Scientist: The target is the potassium transporter TrkA from Bacillaceae, possibly just one domain of it.

Its sequence: MKTIVTDLPTIGKKITMVTSKNEKINLITHHTGKRDLYFSHDVDDDEADYAIELSAQDTRELGAQLLGASYQPGDTDQMKMVKGAMVLEWYTLTQNSVLVGKTLMESDIRAKTGAMVVAITRGENVIVSPSADEVLKTEDVLMVAGSRDNISSFEDWIKTQYINPNNRGV

The starting minibinder, 68 residues long: RLTREEQERIAARIEDALLDFFAEENRDELEELGGELSDEVKDYLRSSFSSEISSFLEFQNRRQARAD

What is the site like?

Colleague: It is a largely hydrophobic strand surface, including target L88, W90, A119 and M143, beside a helix carrying Q78, M81 and V82. The binder covers it with two helices and their connecting loop. All structures and binding effects here are inferred by computation, and none is measured.

Scientist: In the binder, do R to F at position 13, E to F at 52, F to V at 56 and F to I at 59 together raise, lower or preserve binding?

Colleague: They lower predicted binding sharply, leaving no reliable pose. Binder F56 originally lies against target W90, A119, T121, V141 and M143. Valine may underfill that patch, though any of the substitutions could contribute.

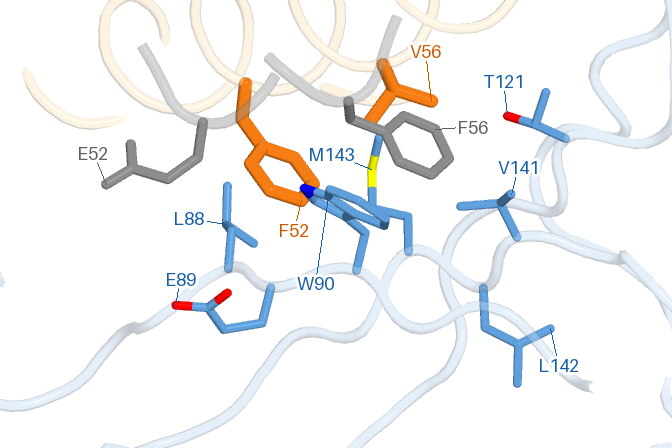
Binder F to V at 56 and E to F at 52 near target L88, W90 and M143, with old side chains gray, new ones orange and target residues blue. In every panel, a dashed line is a polar contact in that particular model; the description keeps to bonds found in a majority of the models.

Scientist: Is binding better or worse with F to L at position 49, I to Q at 53, L to K at 57 and F to I at 59?

Colleague: Much worse, the prediction says, and the binder's placement is uncertain. Binder F49 originally covers target M86 and L88, and binder F59 meets target W90 and V141. Removing both rings while adding polar groups probably erodes the second helix's hydrophobic face.

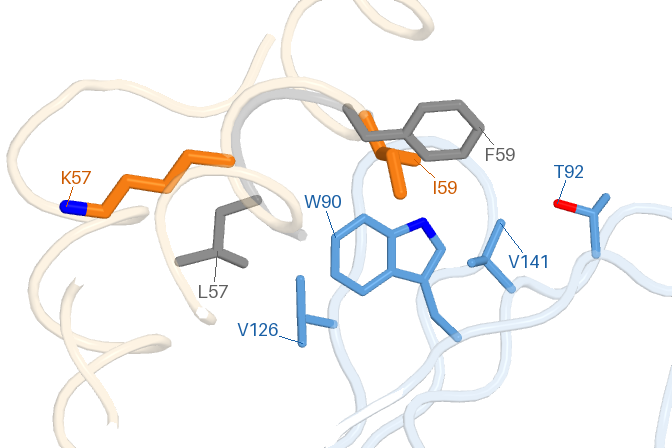
Binder F to I at 59 and L to K at 57, overlaid on the earlier pose near target W90, V126 and V141.

Scientist: Does the candidate with S to G at position 51 lose affinity?

Colleague: No, predicted affinity is about the same. Neither residue makes lasting contact with the target from this spot on the second helix, so there seems little to lose.

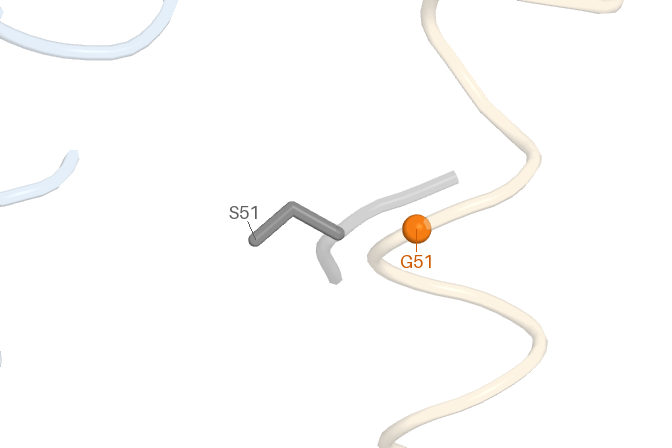
Binder S to G at 51, with no target residue near enough to draw.

Scientist: What would you expect I to R at position 14 to do to binding?

Colleague: I would expect far weaker binding. In the first helix, the isoleucine rests on target A119 and V128, and with arginine no dependable pose emerges. A long, charged side chain probably cannot fit that nonpolar contact.

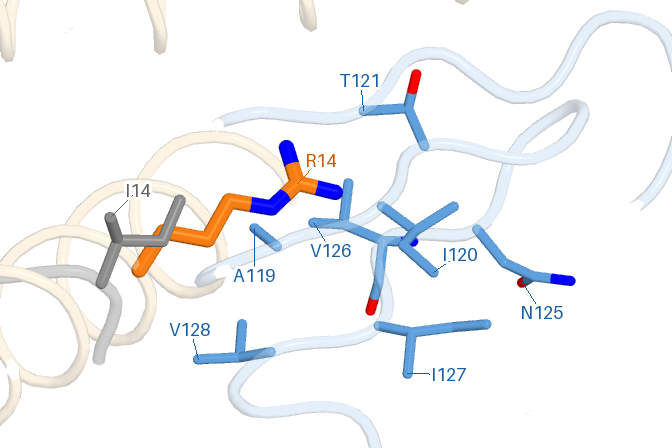
Binder I to R at 14, overlaid on the earlier pose near target A119 and V128.

Scientist: Do I to R at position 10, E to S at 25, L to E at 37 and F to D at 56 raise, lower or preserve binding?

Colleague: They lower it greatly in the model, with no convincing pose. Originally, binder I10 touches target V126, and binder E25 forms a salt bridge with target R110. Losing these could hurt, as could burying a charge at binder position 56.

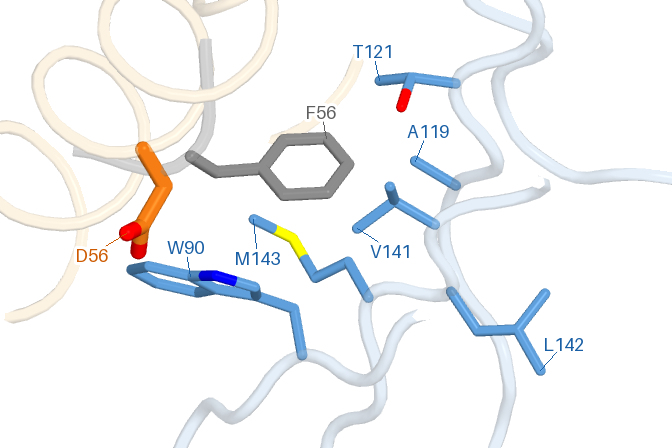
Binder F to D at 56, overlaid on the earlier pose near target W90, V141 and M143.

Scientist: Does binding get better or worse with R to E at position 13?

Colleague: Most likely neither, by the prediction. Both side chains lean on target V128, suggesting that their carbon stems matter more than their charge.

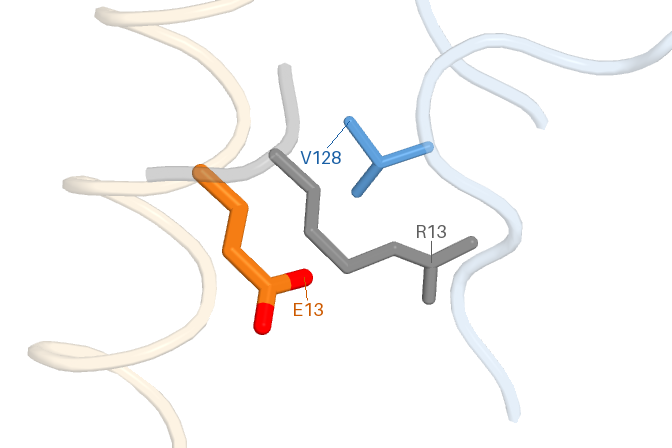
Binder R to E at 13 beside target V128.

Scientist: Does F to W at position 59 cost affinity?

Colleague: No, computed affinity holds. Yet tryptophan gives up phenylalanine's steady contact with target W90 and V141, and neighboring packing loosens. The contacts do not explain this tolerance.

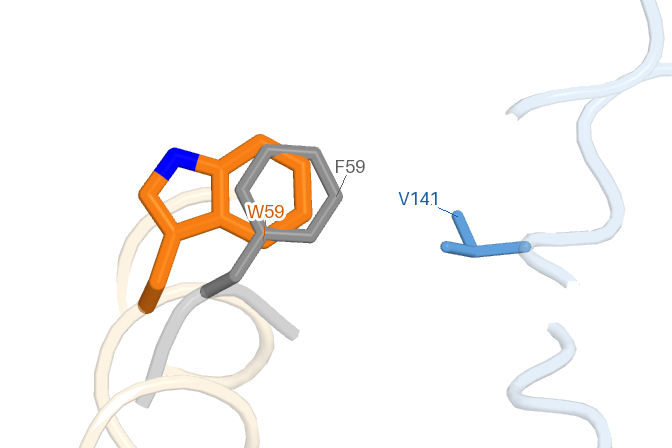
Binder F to W at 59 near target V141, with the old binder overlaid on the new pose.

Scientist: What, if anything, should F to M at position 49 do to binding?

Colleague: Probably nothing, according to the model. Methionine keeps the contact with target L88 but drops M86. A flexible hydrophobic side chain appears adequate here.

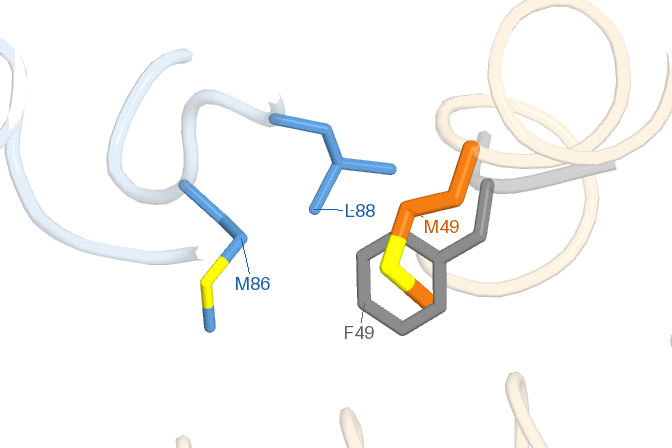
Binder F to M at 49 beside target M86 and L88.

Scientist: Do F to Y at position 22, L to K at both 33 and 37, and Q to N at 60 raise, lower or preserve binding?

Colleague: They lower predicted binding. Binder F22 touches target M81, V82, A85 and M86, whereas tyrosine keeps only V82. The lysines make little contact, and the binder's loop loses backbone hydrogen bonds to target Q78. Asparagine retains glutamine's bonds to target T121 and G123, so the trouble probably lies around the target helix.

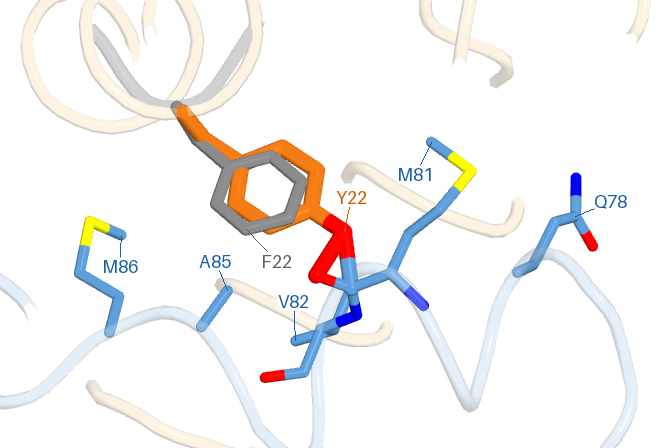
Binder F to Y at 22 near target M81, V82 and M86, with the old binder overlaid on the new pose.

Scientist: Is binding better or worse with E to L at position 36?

Colleague: Neither, as modelled. This loop residue bonds to target Q78 through its backbone, which leucine does too. The starting design is still the incumbent, the best so far.

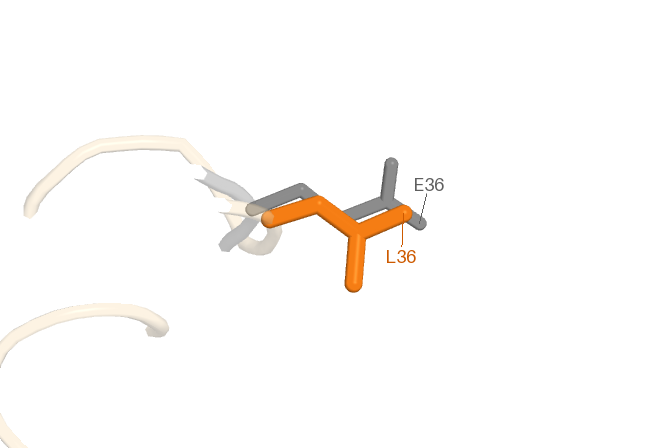
Binder E to L at 36, with no target residue near enough to draw.

Scientist: Does the candidate with E to K at position 52 lose affinity?

Colleague: No, it gains predicted affinity and becomes the incumbent. Glutamate touches only target L88, while lysine lies along L88, E89 and W90 and forms a salt bridge with E89. Its long stem and positive tip seem to suit a hydrophobic patch bordered by an acid.

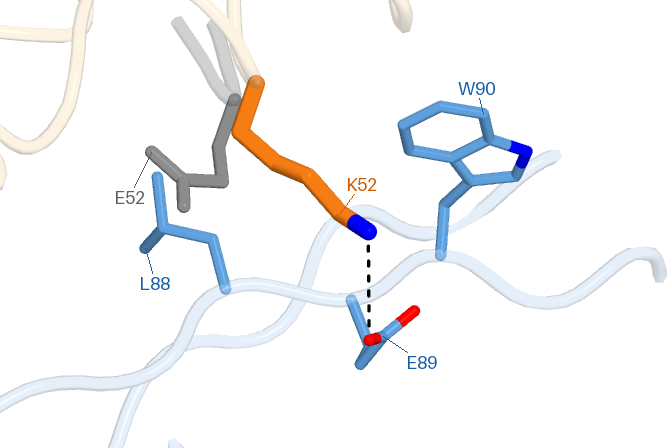
Binder E to K at 52 beside target L88, E89 and W90.

Scientist: With that lysine carried forward, what would you expect from F to L at position 21?

Colleague: Probably no change in computed binding. The ring reaches target M86, R110, M116 and A145, and leucine keeps only M116. Binder E25 also settles against target M116, which may compensate. The incumbent stays.

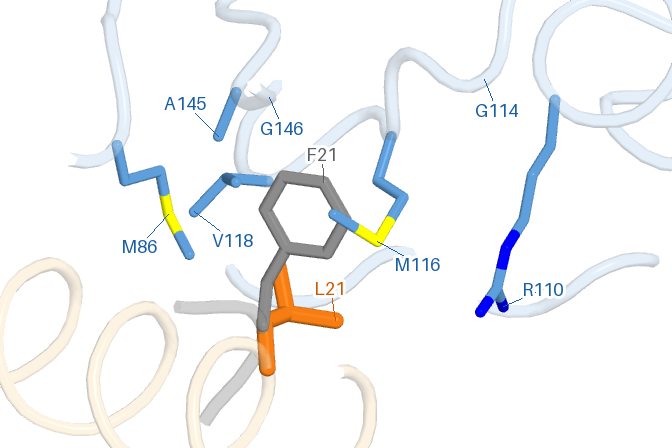
Binder F to L at 21 near target M86, R110, M116 and A145.

Scientist: Do E to P at position 29, E to L at 40, F to Y at 59 and Q to R at 60 raise, lower or preserve binding?

Colleague: They lower predicted binding steeply, and no pose is trustworthy. In the incumbent, binder E29 rests on target M81. Proline could distort the first helix there, but its effect is not isolated.

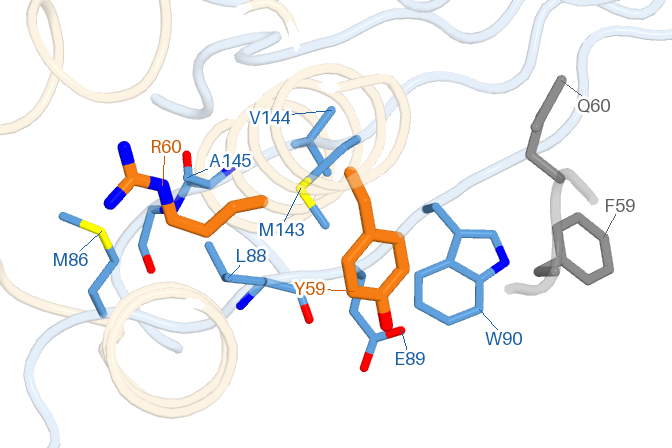
Binder Q to R at 60 and F to Y at 59, overlaid on the earlier pose, with target L88, W90 and M143.

Scientist: Does binding get better or worse with Q to Y at position 60?

Colleague: Most likely neither, in the model. Tyrosine keeps the contacts with target T121 and G123, reaches V126 and bonds to the backbone of E124. These additions bring no evident benefit, so it is not retained.

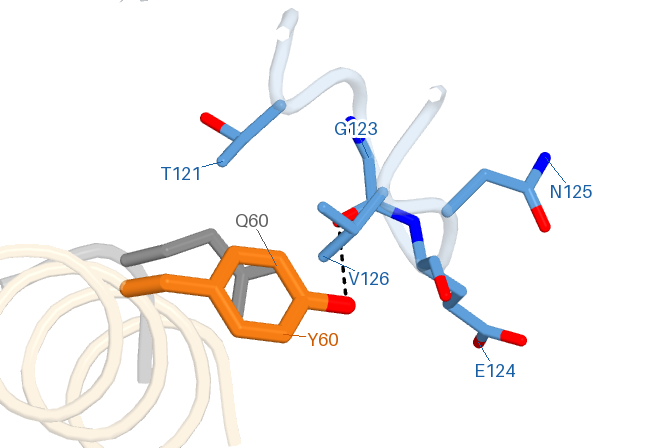
Binder Q to Y at 60 near target T121, G123, E124 and V126.

Scientist: Is affinity lost with E to L at position 36, L to N at 37, E to Y at 40 and Q to K at 64?

Colleague: Yes, predicted affinity falls. Binder E40 sits near the like charge of target D75, and tyrosine instead nestles against target Y71, D75 and M79. However, binder position 36 loses its backbone bond to target Q78, although binder G35 gains one. Binder N37 makes no steady contact, and K64 lets go of target G123. A shifted loop may outweigh the new packing.

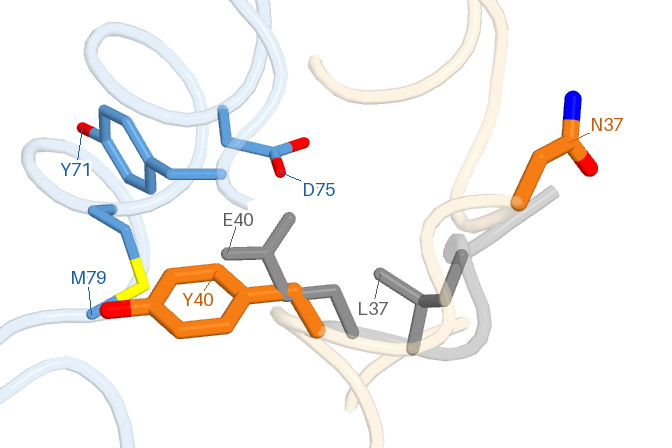
Binder E to Y at 40 and L to N at 37 near target Y71, D75 and M79, with the old binder overlaid on the new pose.

Scientist: What should L to H at position 2, F to M at 22, L to S at 37 and V to W at 41 do to binding?

Colleague: Weaken it severely, by the prediction. Histidine gains a bond to target E124's backbone, but methionine loses target M81 and A85. Valine fits against target Q78, M79 and V82, whereas tryptophan only grazes V82. The loop's backbone bonds to target Q78 also vanish, perhaps because added bulk and a lost leucine displace it.

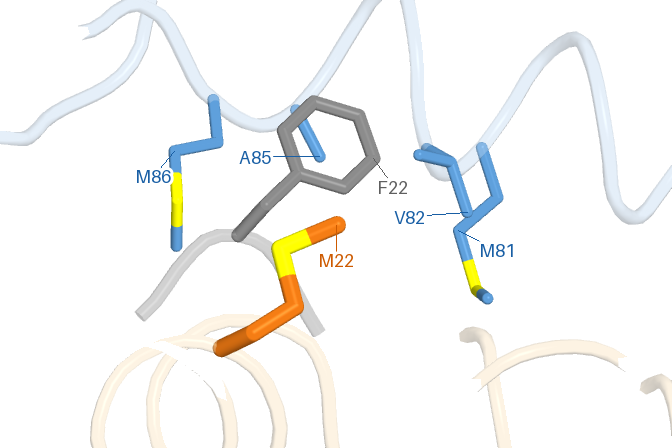
Binder F to M at 22 near target M81, V82, A85 and M86.

Scientist: Do K to E at position 52, F to W at 59, Q to R at 60 and Q to M at 64 raise, lower or preserve binding?

Colleague: They lower computed binding greatly. The salt bridge to target E89 goes, and binder positions 52, 55 and 59 all leave target W90, though arginine gains contact with target E124 and V126. Undoing the helpful lysine probably explains part of the loss.

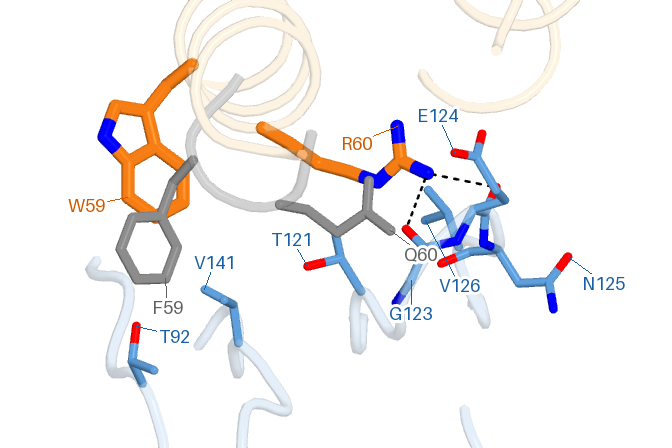
Binder Q to R at 60 and F to W at 59 near target T121, E124, V126 and V141.

Scientist: Is binding better or worse with E to Y at position 40 alone?

Colleague: Worse, the model suggests. The acid near target D75 is gone, and tyrosine now touches target L67. Meanwhile, binder F22 loses target V82, and binder L33 loses target D77 and its backbone bond to Q78. Both candidates with this tyrosine alter the loop's contacts, which may be the cost.

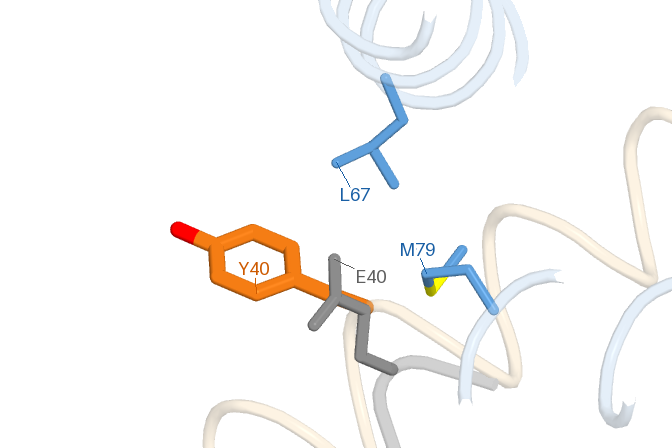
Binder E to Y at 40 near target L67 and M79.

Scientist: Is affinity lost with N to H at position 26, V to A at 41, S to A at 55 and F to Y at 56?

Colleague: No, predicted affinity rises, making this the incumbent. Tyrosine keeps the ring's packing against target W90, A119, V141 and M143, and adds hydrogen bonds to target T121's side chain and the backbones of T121 and V141. Binder H26 still meets target M81, and binder A55 still meets target W90, while binder A41 only brushes valine's former partners. The new hydroxyl is a plausible cause, but no candidate isolates it.

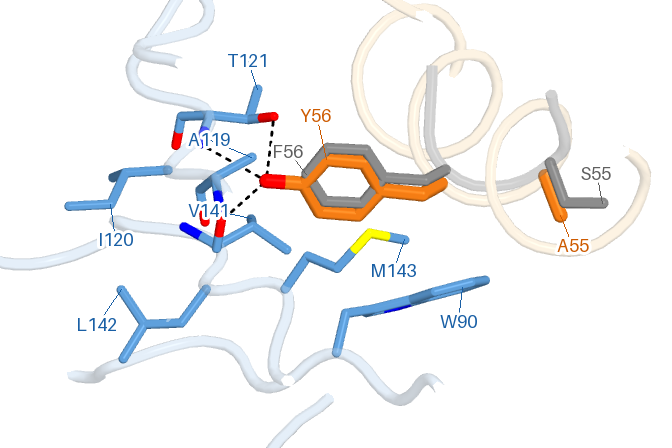
Binder F to Y at 56 and S to A at 55 near target W90, T121, V141 and M143.

Scientist: Which design is best overall?

Colleague: That one, carrying H26, A41, K52, A55 and Y56. It has a confidently modelled interface and is predicted to bind far better than the start.

Its sequence: RLTREEQERIAARIEDALLDFFAEEHRDELEELGGELSDEAKDYLRSSFSSKISAYLEFQNRRQARAD

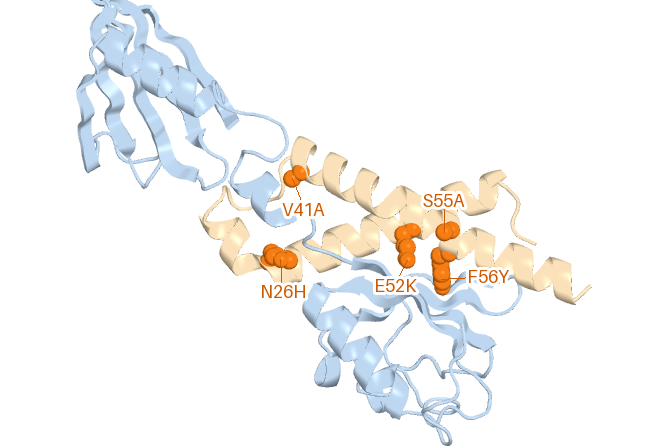
The final complex, with the target pale blue, the binder pale orange and side chains that differ from the start as orange spheres.

Scientist: What does this target want from a binder?

Colleague: The predictions favor a hydrophobic face with well-placed polar groups. On the binder's first helix, that means nonpolar I14 against target A119 and V128, and probably phenylalanine at binder position 22 against target M81, V82 and M86. On the second, they favor lysine at 52 to pair with target E89, and an aromatic ring at binder position 56, apparently best with a hydroxyl that reaches target T121 and V141. The connecting loop should keep its backbone bonds to target Q78.

Binder positions 13, 21, 36, 49, 51, 59 and 60 each tolerate the single substitution tried. The predictions argue against arginine at 14 and tyrosine at 40. Less certainly, since these come only in combinations, they disfavor a small or charged residue at 56 and polar replacements for the loop's leucines. Extra contacts alone do not ensure stronger predicted binding, especially when the loop's hold is disturbed.